# A nanobody against the flagellar repressor FlbT

The target was the flagellar biosynthesis repressor FlbT from Hyphomicrobium.

Target sequence: MSVATRVTLRPGERVFINGAVLAWDGRGSFDILNDVPYLLEHEILHAQQTVTPLRQLYYILQTMVLEPDGMETTREIFTQTMDALSGAFSNAEILAGLAAIRWQVAEGAVFPALKMLRTLVPIEDQILGRNKHAELRIVEAG

Starting nanobody: QVQLVESGGGLVQAGGSLRLSCAASGSIASAFNVGWYRQAPGKQRELVAAILISGMILYADSVKGRFTLSRDNAKNTVYLQMNSLKPEDTAVYYCNVWDRRSYWGQGTQVTVSS

Predicted complex (target, then binder):
Amino acid sequence: MSVATRVTLRPGERVFINGAVLAWDGRGSFDILNDVPYLLEHEILHAQQTVTPLRQLYYILQTMVLEPDGMETTREIFTQTMDALSGAFSNAEILAGLAAIRWQVAEGAVFPALKMLRTLVPIEDQILGRNKHAELRIVEAG
Amino acid sequence: QVQLVESGGGLVQAGGSLRLSCAASGSIASAFNVGWYRQAPGKQRELVAAILISGMILYADSVKGRFTLSRDNAKNTVYLQMNSLKPEDTAVYYCNVWDRRSYWGQGTQVTVSS
């Protein structure tokens, strides 16, 4: 029996699943019974928040989930951004994470790449002295 | 709903320079990225240079050191300064603005003669 993913929504929050936008008028959670990528509204990075190199990469990856029809153009930007980022960091955990993200995206595994990147952004914030906000926190799945 | 108008293309001898301009019909300050792509006959369209919303600037390896991308937010215009042009730079150059969707100009021809 596969483990279901419990999605817990904040009041009035939407969920974005494979190009569909769902508004939930239930009691705040539901189960996803198969392995599909999704984004909760609060996990979406807005343009005004895209102010660091790793947040830029997050925005690119989330666009792959939100706008799959534009994937060819997004992949071109992803490749060039990854090359620039791989040369810009010396932190070993960030470099290892970037290598994993590159491999995951090459295999079409964009959702695991997003989850990996969420763990790197706090490390970037510590390096940059920005540790006031956890804007990209992962919603706990049950 | 962003409309883009490119200008500045033309014929130039190898070693010469051109400056491409892309004027947008509205603000591009918050766009995900703005930049330039090019497509040579029989080839796929490729990224030349882009300014990302974070301020990061990307260049294709083939143009690094020769091309400079810049923007003027007050004029909603993106520029590509192309120096030391080579025959292999011959292509149609397209301005691109991306915010959830890609918006493309109609392209401007750059021809570099040997």

All structures and binding effects described here are computed predictions; none were measured.

## CDR2 and CDR3 against the target's helices

With Ser54Gly in CDR2 and Arg100Gly in CDR3 (numbered sequentially along the chain), the nanobody was predicted to hold FlbT more loosely than did the template, the best design so far. Ser54 had packed against target Thr50 and Gln56, hydrogen-bonding to the latter through both backbone and side chain, while Arg100 had only grazed target Glu67. The mutant could not be placed reliably on the target. Losing the serine hydroxyl was a plausible cause, but the substitutions were not tested apart.

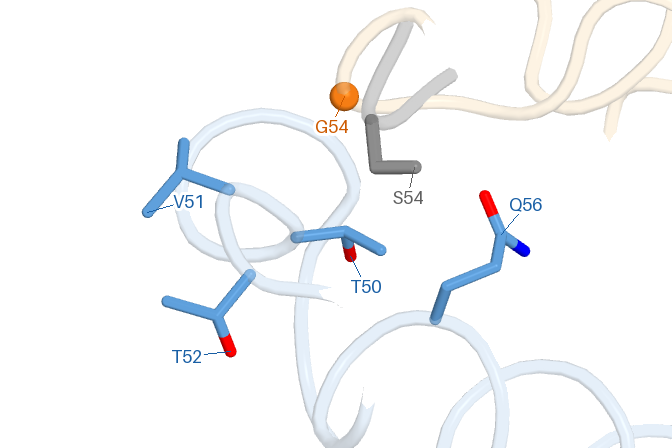
Ser54Gly laid onto the template's pose near target Thr50 and Gln56, with the old side chain gray, the new one orange and target residues blue. In every panel, a dashed line is a polar contact in that particular model; some don't hold up in repeat predictions, and the text doesn't count them.

The model suggested that Trp98Tyr, in CDR3, left affinity lower than before. The tryptophan had lain against target Thr63, Thr74 and Ile77, and with tyrosine no dependable binding mode emerged. A hydroxyl-tipped ring may have suited this largely nonpolar patch poorly.

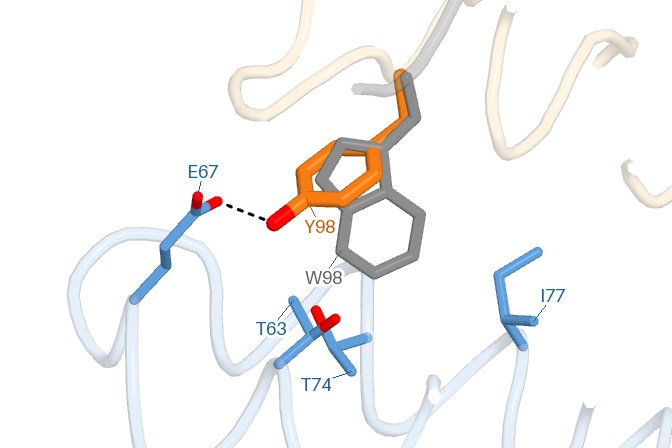
Trp98Tyr with target Thr63, Thr74 and Ile77.

The modelled interface of the CDR2 mutant Met56Val was likely worse than the template's. Methionine had reached target Pro53 and Leu85, whereas the mutant's position was uncertain. Valine is also hydrophobic, but it is short and branches next to the backbone, so it may have lacked the reach.

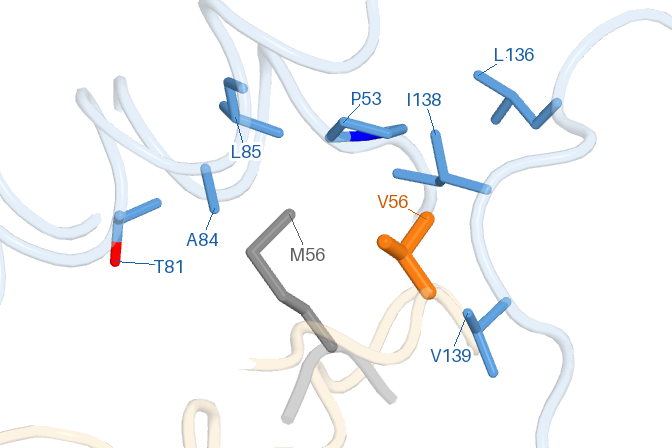
Met56Val with target Pro53, Ala84 and Leu85.

Leu52Glu, also in CDR2, seemed to diminish predicted affinity. Leucine had packed against target Gln56, and the glutamate mutant yielded no trustworthy complex. A carboxylate is costly to strip of water, and this site probably offered no compensating charge.

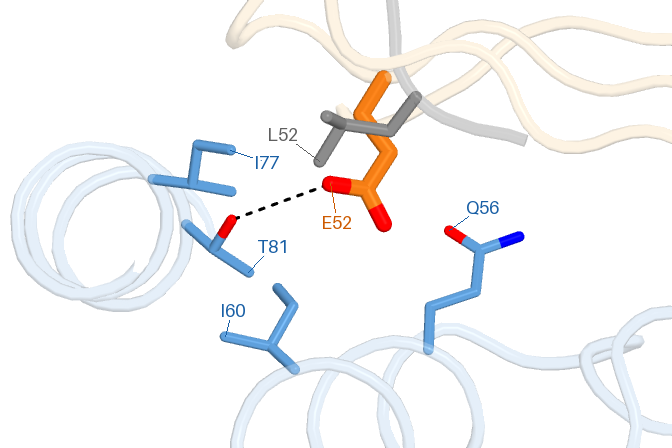
Leu52Glu with target Gln56, Ile60 and Ile77.

Following Ser54Tyr, FlbT was expected to be bound less well than by the template. The mutant found no convincing pose. Tyrosine retains a hydroxyl but carries it at the end of a bulky ring, presumably too far out to reproduce serine's close bonding to target Gln56.

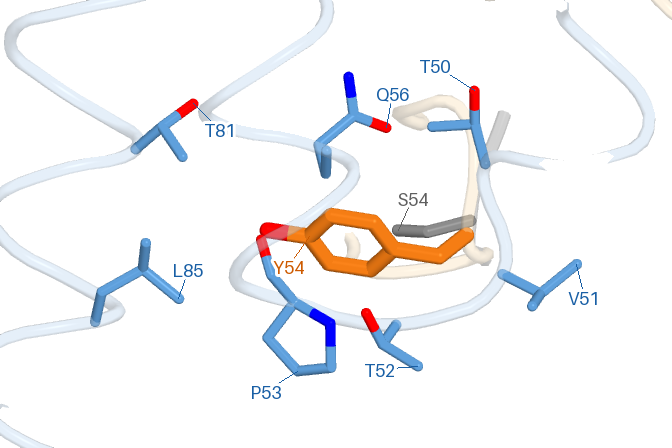
Ser54Tyr laid onto the template's pose near target Thr50, Pro53 and Gln56.

After Ile53Leu in CDR2 together with Arg100Gly, the nanobody was predicted to hold on about as tightly as the template. Leucine kept isoleucine's packing on target Ala47 and Thr50 and its backbone hydrogen bond to target Gln56, and also touched target Tyr59. Glycine, like arginine, scarcely met target Glu67. Both changes appeared tolerable, which pointed suspicion for the first mutant's result toward Ser54Gly. The starting design remained the template.

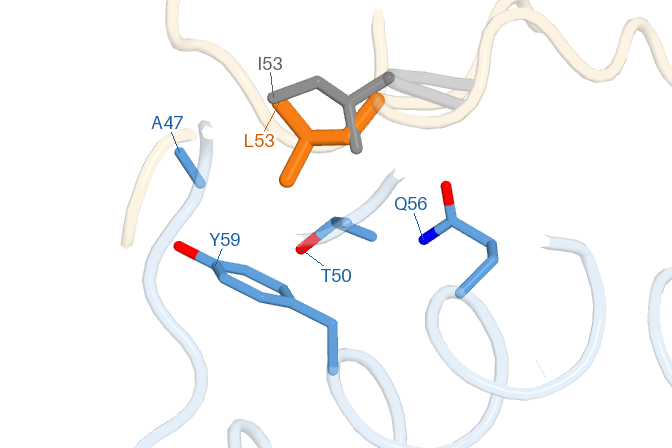
Ile53Leu with target Ala47, Thr50, Gln56 and Tyr59.

## The CDR3 loop

The model suggested that Trp98Leu combined with Arg100Gly left affinity far higher than before. Leucine kept only target Thr63 from tryptophan's packing partners, but the backbone of Gly100 now hydrogen-bonded to target Tyr59. Elsewhere, binder Asn33 gained a hydrogen bond to target Gln56, framework Tyr37 to the backbone of target Thr73, and the backbone of framework Leu47 to target Glu76. Binder Phe32 lost its packing on target Tyr59.

A smaller side chain and a more flexible loop may have let the whole nanobody settle differently. Arg100Gly had brought no gain alongside Ile53Leu, but Trp98Leu was never tried alone, so the credit belonged to the pair. This mutant became the template.

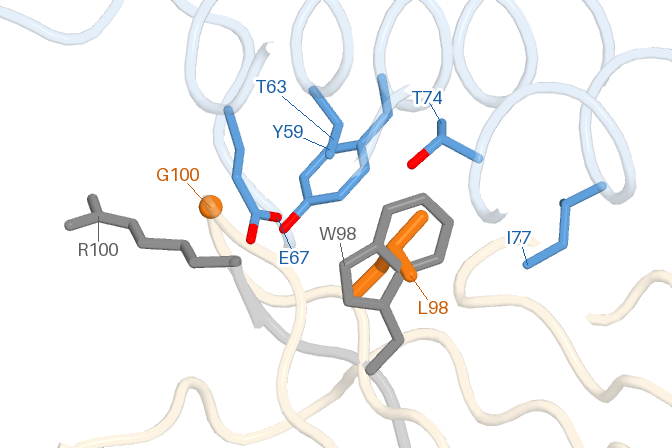
Trp98Leu and Arg100Gly with target Tyr59, Thr63, Thr74 and Ile77.

With Ser102Gln, the computed interface was likely better than the template's. Serine had hardly reached target Glu67. Glutamine packed on that residue and bonded to it through the main chain, while its side chain hydrogen-bonded to target Thr73, Thr74 and the backbone of Gly70. The longer arm and its amide, both donor and acceptor, apparently suited this polar cluster. Binder Leu98 lost its packing on target Thr63, and binder Arg101 on target Glu67. Ser102Gln was carried forward.

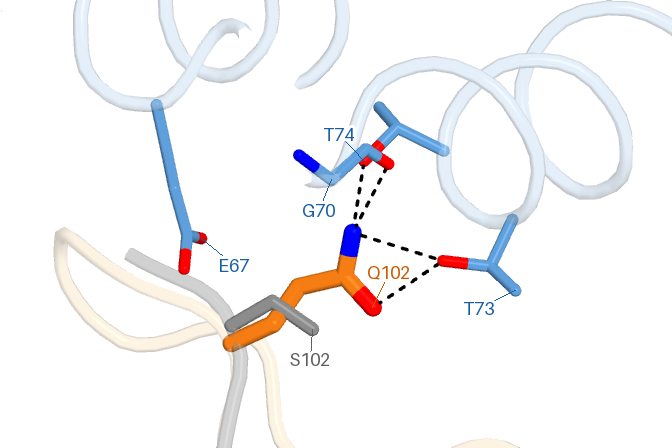
Ser102Gln with target Glu67, Gly70, Thr73 and Thr74.

## CDR1 and CDR2 around target Gln56

Asn33Thr, in CDR1, seemed to diminish predicted affinity sharply. The residue exchanged a hydrogen bond to target Gln56 for packing on target Ile77. Although binder Gln102 gained packing on target Thr73, the hydrogen bonds from binder Tyr37 to target Thr73 and from binder Gly100 to target Tyr59 disappeared, as did a contact that binder Leu98 made with target Ile77 in this template. These wider losses suggested that threonine, branched close to the backbone, had disturbed the seating of its neighbors.

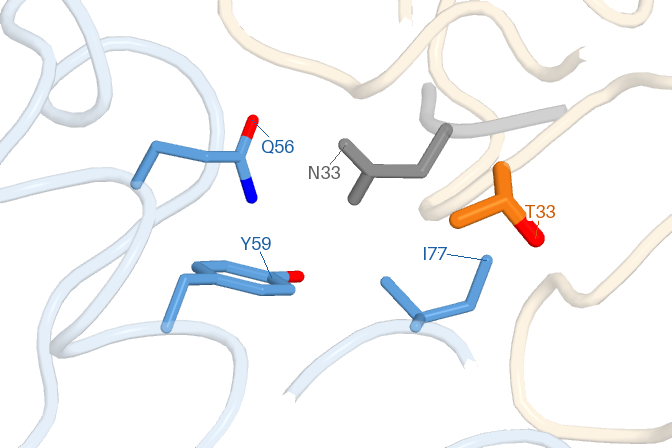
Asn33Thr with target Gln56, Tyr59 and Ile77.

Following Ser54Lys, FlbT was expected to be bound far worse than by the template. Serine's packing and hydrogen bonds at target Gln56 gave way to a complex that could not be modelled with confidence. Taken with the glycine and tyrosine mutants, this implied that the site needed a side chain both small and able to hydrogen-bond.

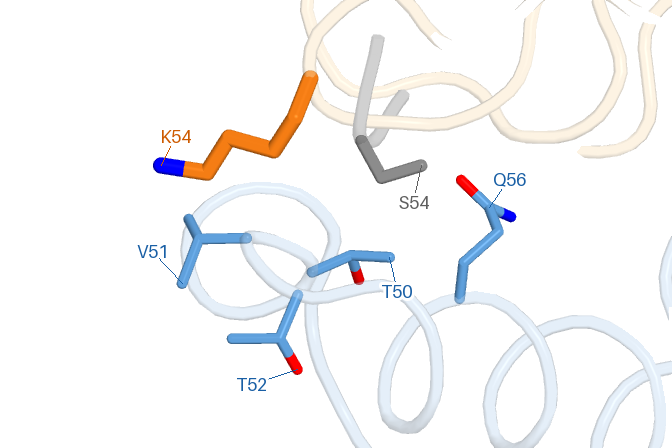
Ser54Lys laid onto the template's pose near target Thr50 and Gln56.

After Ile53Lys together with Arg101Lys in CDR3, the nanobody was predicted to hold on far more loosely than the template. Ile53 had packed on target Ala47, Thr50 and Tyr59 and bonded through its backbone to target Gln56, whereas Arg101 only brushed target Glu67. No reliable pose remained. A charge in place of a packed hydrophobic residue looked the likelier cause, though the conservative change at 101 could not be excluded.

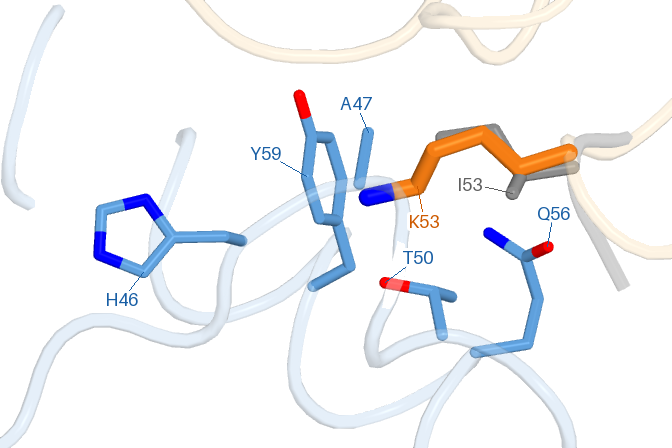
Ile53Lys laid onto the template's pose near target Ala47, Thr50, Gln56 and Tyr59.

The model suggested that Ala29Arg in CDR1, paired with Leu52Pro, left affinity much lower than before. Ala29 had lain at the fringe, near target Ala47, and Leu52 against target Gln56; the mutant's placement was unresolved. Proline might have distorted the backbone leading into Ile53 and Ser54, or arginine might have crowded the rim.

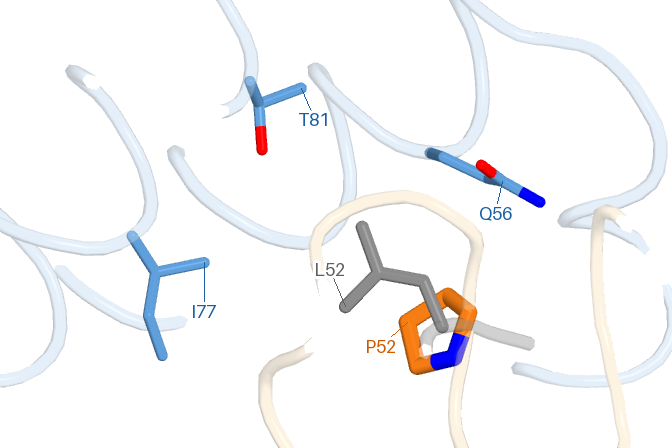
Leu52Pro with target Gln56, Ile77 and Thr81.

For Asn33Leu together with Tyr59Glu in the binder's CDR2, the predicted interface was likely better than the template's. Leu33 gave up the hydrogen bond to target Gln56 and packed on target Ile77, while binder position 59 remained barely in contact with target Gln80. Binder Phe32 gained packing on target Thr50, Gln56 and Tyr59 as binder Ile53 lost its contacts with those same residues.

Threonine at 33 had made the same exchange with the opposite result, so touching Ile77 could not alone explain the gain. Leucine's longer nonpolar side chain may have fitted better, but a contribution from Glu59 could not be separated out. Both substitutions entered the template.

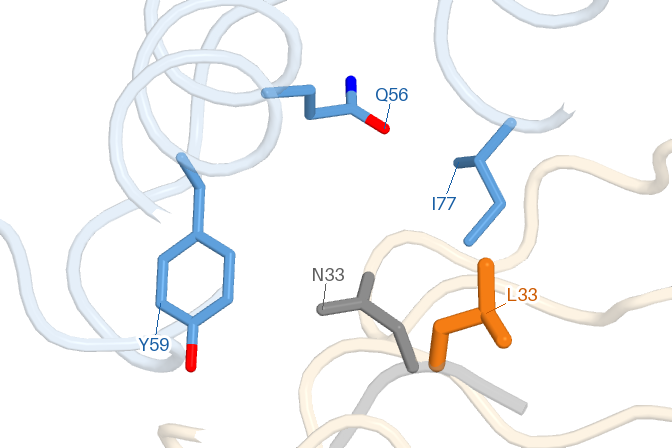
Asn33Leu with target Gln56, Tyr59 and Ile77.

Ser30Asp in CDR1, combined with Leu52Phe, seemed to leave predicted affinity intact. Ser30 had only skimmed target Ala47 and Gln48, whereas aspartate packed on Gln48 and hydrogen-bonded to it. Phe52 kept leucine's contact with target Gln56 and extended to target Ile60. Binder Ile53 also gained packing on target Gln48, while binder Met56 slipped off target Leu85. Gains and losses may have cancelled, and the template was unchanged.

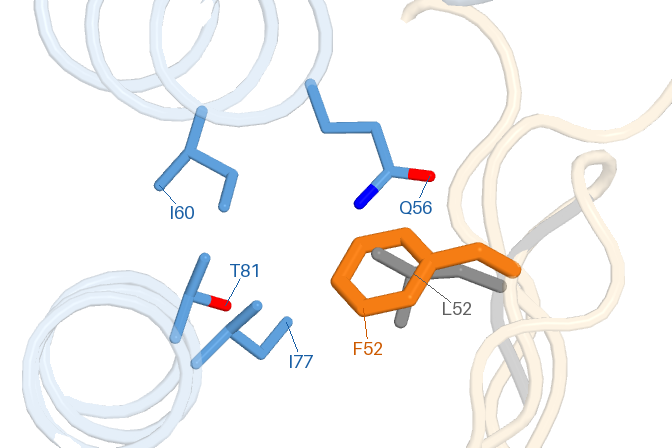
Leu52Phe with target Gln56, Ile60 and Ile77.

Following Met56Leu, FlbT was expected to be bound better than by the template. Methionine had packed on target Leu85, and leucine covered target Ala84 as well. Leucine reaches farther than valine and is less flexible than methionine, which may have suited this nonpolar stretch of helix. The gain came despite framework Glu46 approaching the like-charged target Glu76, and the substitution was kept.

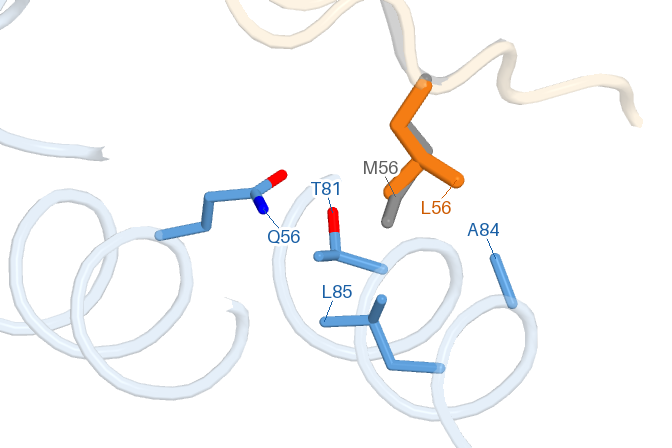
Met56Leu with target Thr81, Ala84 and Leu85.

## What FlbT wants from a binder

The best design carried Asn33Leu, Met56Leu, Tyr59Glu, Trp98Leu, Arg100Gly and Ser102Gln. It was predicted to bind far better than the starting nanobody, with a confidently modelled interface.

Final nanobody: QVQLVESGGGLVQAGGSLRLSCAASGSIASAFLVGWYRQAPGKQRELVAAILISGLILEADSVKGRFTLSRDNAKNTVYLQMNSLKPEDTAVYYCNVLDGRQYWGQGTQVTVSS

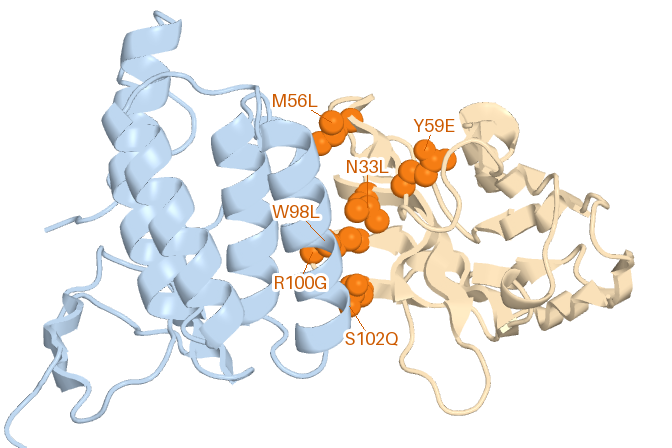
The whole final complex, with the target pale blue, the binder pale orange and side chains that differ from the start as orange spheres.

The predictions favored nonpolar packing along the target's helices, especially by leucine. In the final model, binder Leu33 met target Ile77, Leu56 met Ala84 and Leu85, and Leu98 met Tyr59 and Thr63. Binder Phe32 spanned target Thr50, Gln56, Tyr59 and Ile60, while Leu52 lay on Gln56, Ile53 on Gln48, and Leu58 on Gln80 and Thr81.

They also favored polar groups with the appropriate reach: a short serine at binder position 54 for target Gln56, and a longer glutamine at 102 for target Thr73 and Thr74. Glycine at 100, favored together with Leu98, offered its backbone to target Tyr59. The framework took part too, with Tyr37 and Trp104 at target Thr73 and Leu47 at Glu76 and Gln80.

The predictions disfavored bulky replacements for binder Ser54, glutamate at 52, threonine at 33, valine at 56 and tyrosine at 98. Glycine at 54, lysine at 53 and proline at 52 were also suspect, though each was seen only alongside another substitution.